# A nanobody against a DUF695 domain, mutation by mutation

The starting design was a 123-residue nanobody (VHH) directed at a DUF695 domain-containing protein from Xanthocytophaga. Every structure and binding outcome here was computed rather than measured.

Target sequence: MNAHLFKTTKGLLLPNAFRWFVGQNLVSFEPWHFCSQLDEFTFATQRFQLENPAKRELITILRRHDRDDFAGFEIKDNQICENVIYYHPSFHNTQWNIICGEYKNLFAFVQKVVLPDMEEWTSTENAEEYFND

Starting nanobody: QVQLQESGGGLVQAGGSLRLSCTASGRTISDFNMGWFRQAPGKEREFVATVHWRTGYTDYADSVKGRFTISRDNAKNTVYLQMNSLKPEDTAVYYCAARDTRTPPGGESEVYWGQGTQVTVSS

Numbering runs sequentially along each chain, without an antibody scheme.

The nanobody's F37, F47, T50, A97 and R99 surrounded the target's loop residue W96. CDR2 lay along target residues N97 to G101, and its R54 formed salt bridges with the target's helical D117 and E120. CDR3 reached the target loops around R67 and H88 to H92. Each candidate was built from the reference, the best design so far, and compared with it.

## Candidate 1: R102→Q

The binder's R102, in CDR3, rested against the target's R67, putting like charges close together. The R102→Q mutant was predicted to bind less avidly than the reference, and the mutation was dropped.

It could not be docked with confidence. Removing a repulsion sounds helpful, and no contacts were available to explain why it was not.

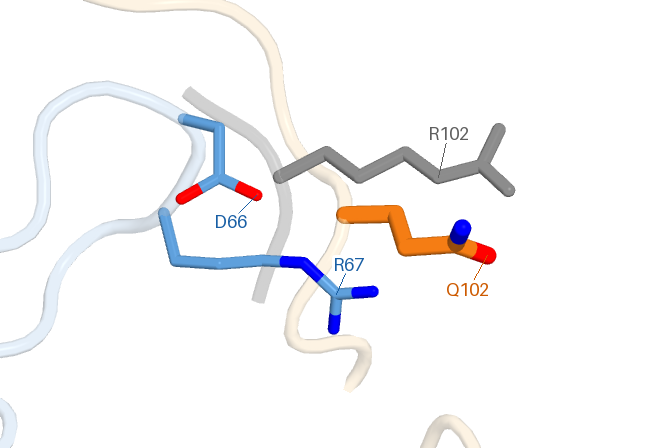
R102→Q near target D66 and R67, with the old side chain gray, the new one orange and target residues blue. The close-ups each come from a single predicted structure, whose polar contacts are dashed; the text counts only contacts that most of the models share.

## Candidate 2: T55→S, R99→T, T101→I

In CDR2, T55 touched the target's Y86. In CDR3, R99 lay against target H88, S90 and W96 and hydrogen-bonded to the backbone of P89 and S90, while T101 bonded to target R67 and D68. The combination was a large predicted loss for binding and was discarded.

No reliable placement emerged. Threonine lacks arginine's reach and isoleucine has no hydroxyl, so several polar contacts may have gone together.

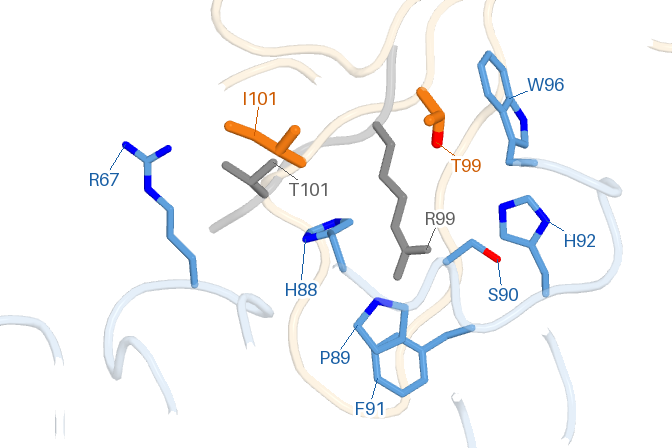
R99→T and T101→I with target R67, H88 to H92 and W96.

## Candidate 3: N33→A, R102→Q, V111→I

N33, in CDR1, grazed the target's H88 and W96. In CDR3, R102 still sat against target R67, and V111 made no consistent contact. For this trio, the model expected binding to rise, and it became the reference.

A33 settled against target W96, I111 brushed T94 and W96, and Q102 stayed beside R67. In CDR2, T55 gained a hydrogen bond to the target's C100 backbone and Y57 one to E102, while H52 and W53 lost some contacts. Since R102→Q alone had scored worse, the gain apparently needed one or both companions, perhaps for a more nonpolar setting around target W96.

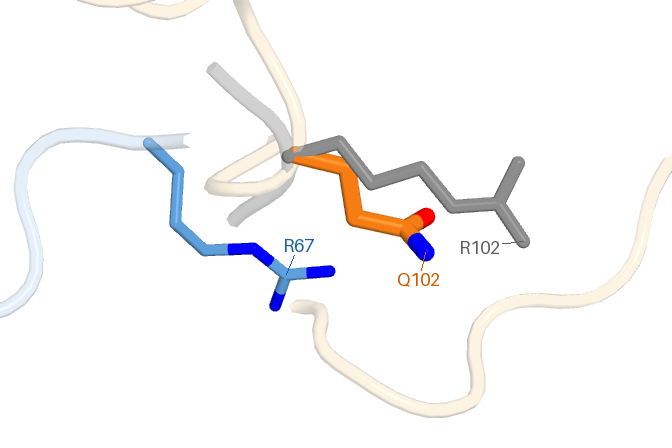
R102→Q beside target R67, with the old binder laid onto the new pose.

## Candidate 4: R54→Y, T103→S, G107→S, E108→P

In the reference, R54 bonded to the target's Y86 and paired with D117. In CDR3, T103 skimmed target D66 to D68, G107 skimmed D68 and F91, and E108 leaned on H92. Our model estimated that these mutations boosted binding, and all four were carried forward.

Y54 hydrogen-bonded to target D117, P108 met F91, and T55 added packing with C100. The new serines made little contact. Proline against an aromatic ring plausibly helped, although no mutation was isolated.

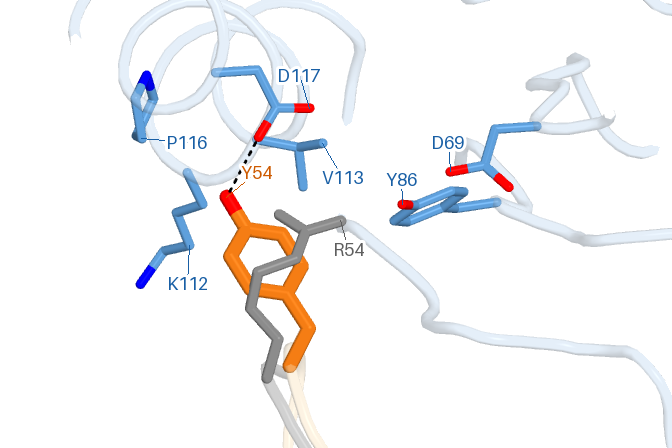
R54→Y among target D69, Y86, K112, V113, P116 and D117.

## Candidate 5: S109→K, I111→L

S109, in CDR3, nestled against the target's S90 and used its backbone to bond to S90 and H92. I111 rested on target H92. The double mutant was expected to bind far less avidly than the reference and was set aside.

Its position on the target was uncertain. A long, charged lysine may have disturbed the backbone pairing, or leucine's different branching may have fitted poorly.

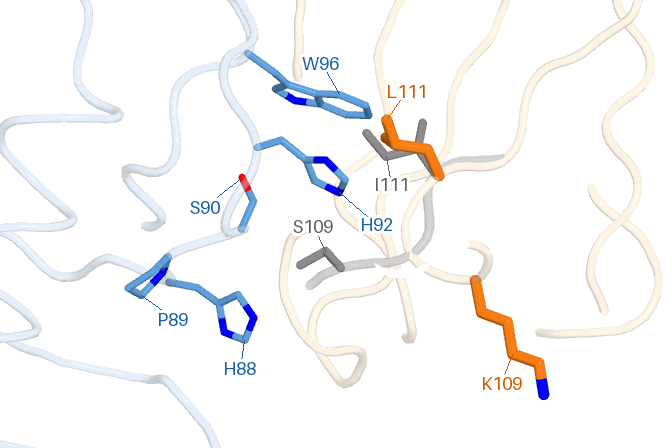
S109→K and I111→L laid onto the earlier design's pose, with target H88, P89, S90, H92 and W96.

## Candidate 6: T55→V, A98→T, R99→H

T55 lay against the target's Y86 and C100 and bonded to the C100 backbone. In CDR3, A98 grazed target W96, while R99 touched S90, W96 and I98 and bonded to the backbone of W96 and N97. Together the mutations were a large computed loss, so the reference stood.

The model found no convincing arrangement. Valine lacks threonine's hydroxyl and histidine is shorter than arginine, so hydrogen bonds to the target backbone were probably at risk in both loops.

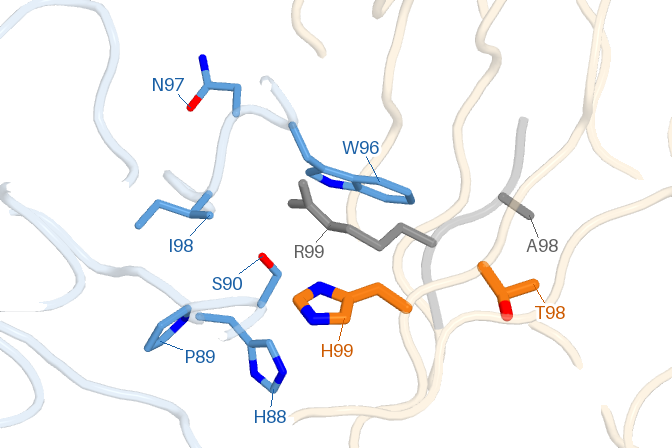
R99→H and A98→T with target H88 to S90 and W96 to I98.

## Candidate 7: Y54→R, P108→R

The binder's Y54 bonded to target D117, and its P108 sat against target F91. For this pair, the model expected binding to rise, and both arginines were kept.

R108 contacted target F91 and H92 and hydrogen-bonded to H92. The restored R54 only brushed D117, while the binder's D31 regained a salt bridge with target R67. The contacts pointed toward R108, whose long side chain can lie along a ring and still donate a hydrogen bond, but it was not tested alone.

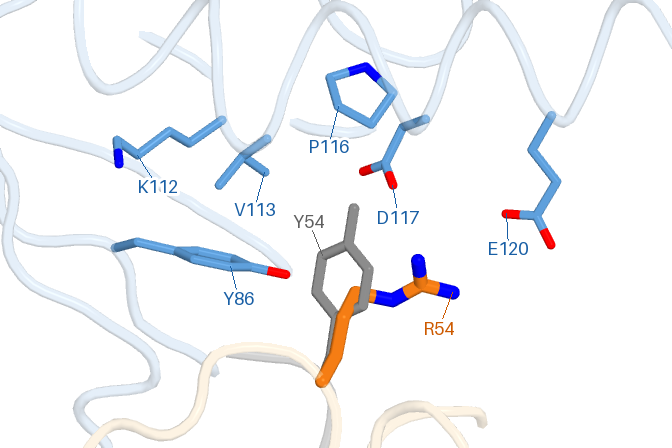
Y54→R among target Y86, K112, V113, P116, D117 and E120.

## Candidate 8: T50→S, S107→A

T50, in CDR2, both touched and hydrogen-bonded to the target's W96. S107 had only glancing contact with target D68, S90 and F91. Our model estimated that the pair sharply diminished binding, and neither was kept.

A107 behaved much like the serine. S50 still touched target W96 but lost the hydrogen bond. The binder's F47 also came away from target Q95 and W96, and R99 lost its bond to the W96 backbone. Threonine's methyl group may have oriented its hydroxyl and helped hold this cluster together.

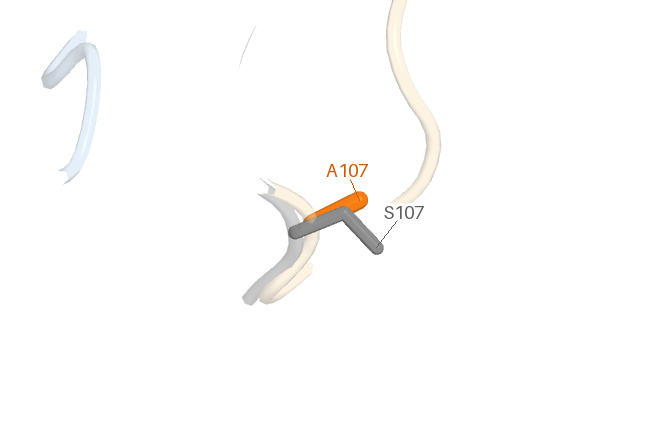
S107→A, with no target residue close enough to be drawn.

## Candidate 9: W53→G

W53, in CDR2, had touched the target's R64 and R67 at the start but now made no lasting contact. The W53→G mutant was predicted to bind more avidly than the reference and replaced it.

G53 made no lasting contact either. Elsewhere, D59 settled against target N97, Q102 bonded to R67 and I111 reached W96, while the D31 salt bridge and T101's contact with target H88 disappeared. The benefit was presumably indirect: less bulk or a freer backbone may have let the loops seat better.

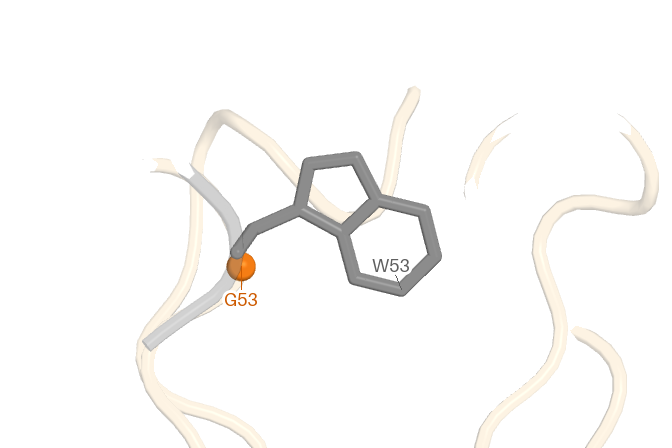
W53→G, with no target residue near enough to appear.

## Candidate 10: M34→L, Y57→F, R99→M

M34, in CDR1, grazed the target's W96. Y57 stretched along target I99 to E102 and hydrogen-bonded to E102. R99 touched target S90 and W96 and bonded to the backbone of W96 and N97. The set was a predicted loss for binding and was not adopted.

L34 changed little. F57 and M99 preserved the packing but lost those hydrogen bonds. S109 gained a bond to target H88, and I111 slipped off W96. Shape alone seemed insufficient at 57, 99 or both.

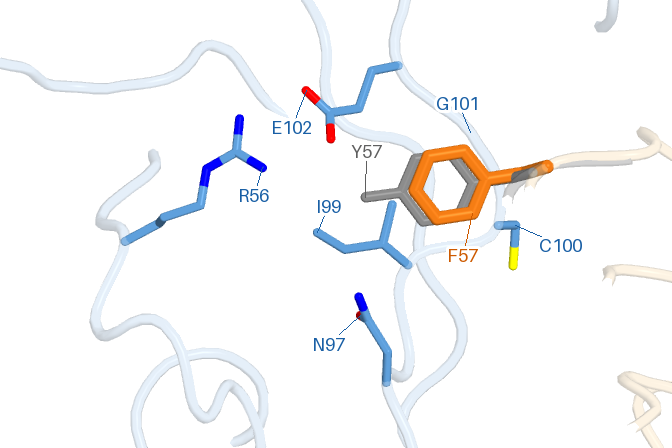
Y57→F with target R56, N97 and I99 to E102.

## Candidate 11: T55→N

T55 contacted the target's Y86 and C100 and bonded to the C100 backbone. For T55→N, the model expected binding to fall steeply, so threonine stayed.

N55 kept the hydrogen bond but lost the packing against both residues. This single mutation suggested that the site needed threonine's compact nonpolar surface as well as a polar group. The serine and valine tried earlier, each offering only one of these, fitted that reading, though they came with other mutations.

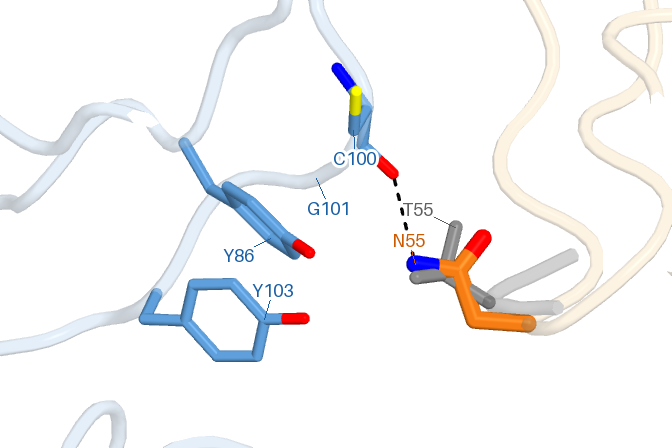
T55→N with target Y86, C100, G101 and Y103.

## Candidate 12: R99→S, S103→I, P104→L

R99 spanned the target's S90 and W96 and bonded to the W96 and N97 backbone. Further along CDR3, S103 brushed target R67 and P104 brushed D68. Our model estimated that these mutations greatly diminished binding, and they were discarded.

S99 retained only its contact with target W96, while I103 and L104 stayed peripheral. R108 lost its bond to target H92, and I111 left W96. Losing arginine's reach was a likely cause, though removing the proline could also have loosened the loop.

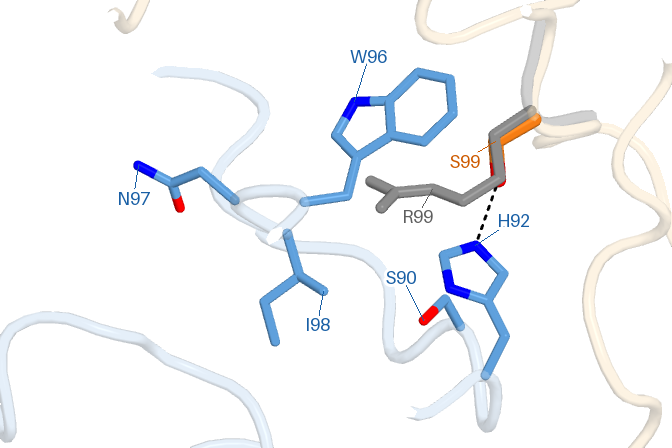
R99→S with target S90, H92, W96, N97 and I98.

## Candidate 13: Y57→D, D59→L, G106→S

In CDR2, Y57 covered target I99 to E102, and D59 touched and bonded to target N97. The backbone of G106, in CDR3, bonded to target D68. The triple mutant was expected to bind much less avidly than the reference, which was retained.

No dependable complex was obtained. Aspartate would replace a broad ring with a negative charge near target E102, leucine could not hydrogen-bond through its side chain, and serine might restrict the loop. Any of these could have contributed.

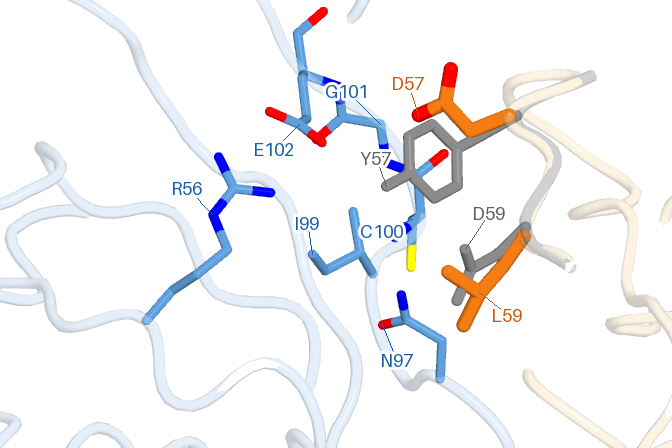
Y57→D and D59→L laid onto the earlier design's pose, with target R56, N97 and I99 to E102.

## Candidate 14: D59→M, S109→I

D59 hydrogen-bonded to the target's N97, and S109 made backbone bonds to target S90 and H92. The pair was a computed loss for binding and was dropped.

I109 kept those bonds and added contact with target H88, while R99 gained bonds to the H88 and P89 backbone. M59 touched target N97 without bonding to it, F47 left target Q95 and W96, and T50 lost its bond to W96. The weakening around W96 and N97 probably outweighed the gains.

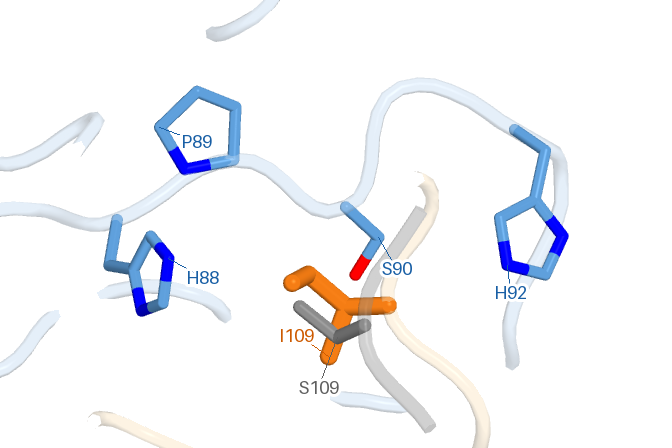
S109→I with target H88, P89, S90 and H92.

## Candidate 15: Q102→T

The binder's Q102 hydrogen-bonded to target R67. For Q102→T, the model expected binding roughly to hold, and the reference kept its glutamine.

T102 rested against R67 without the hydrogen bond, suggesting that this bond was dispensable or that packing compensated.

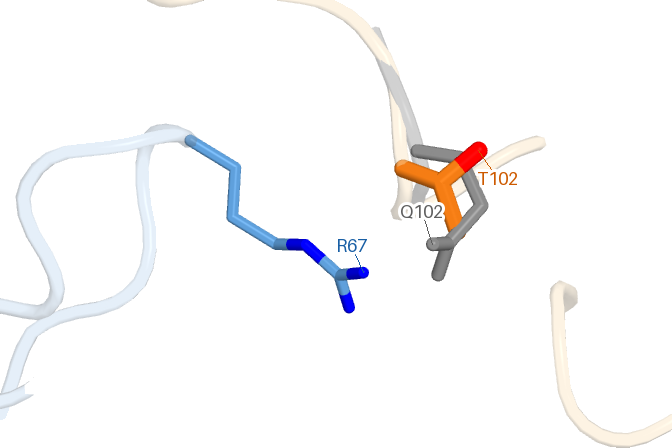
Q102→T beside target R67.

## The final design and what the target favored

Candidate 9 was the best design, with a confidently modelled interface and far better predicted binding than the start. It carried N33→A, W53→G, R102→Q, T103→S, G107→S, E108→R and V111→I.

Final nanobody: QVQLQESGGGLVQAGGSLRLSCTASGRTISDFAMGWFRQAPGKEREFVATVHGRTGYTDYADSVKGRFTISRDNAKNTVYLQMNSLKPEDTAVYYCAARDTQSPPGSRSEIYWGQGTQVTVSS

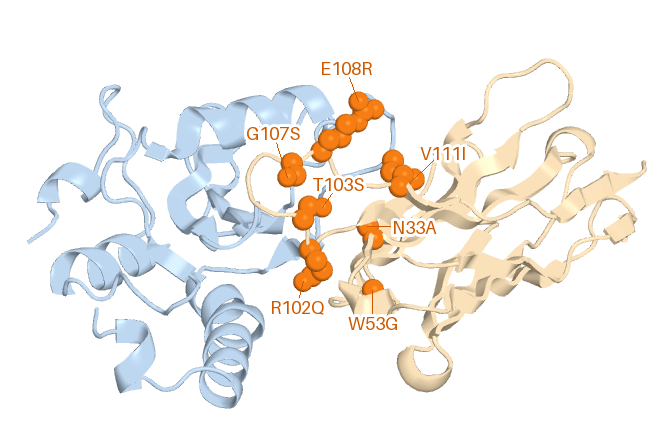
The whole final complex, with the target pale blue, the binder pale orange and side chains that differ from the start as orange spheres.

The predictions favored a largely nonpolar enclosure for the target's W96, built from the binder's A33, F37, F47, A97 and I111, with T50 supplying a hydrogen bond. They also favored the long, polar R99 reaching the target backbone there. Every candidate replacing it fared worse, although each carried other mutations.

Along target N97 to E102, the preferred side chains combined packing with hydrogen bonding: T55, the best-isolated case, together with Y57 and D59. R54 paired with the target's acidic D117 and E120, though tyrosine also appeared there in an improved design. At target S90 to H92, the predictions favored R108 against the rings and backbone pairing through S109.

Position 53 did better in the model as glycine than as tryptophan, and 102 accepted glutamine or threonine. The changes to avoid were those that weakened the cluster around target W96, or that kept only the packing or only the hydrogen bond at 50, 55, 57, 59 or 99.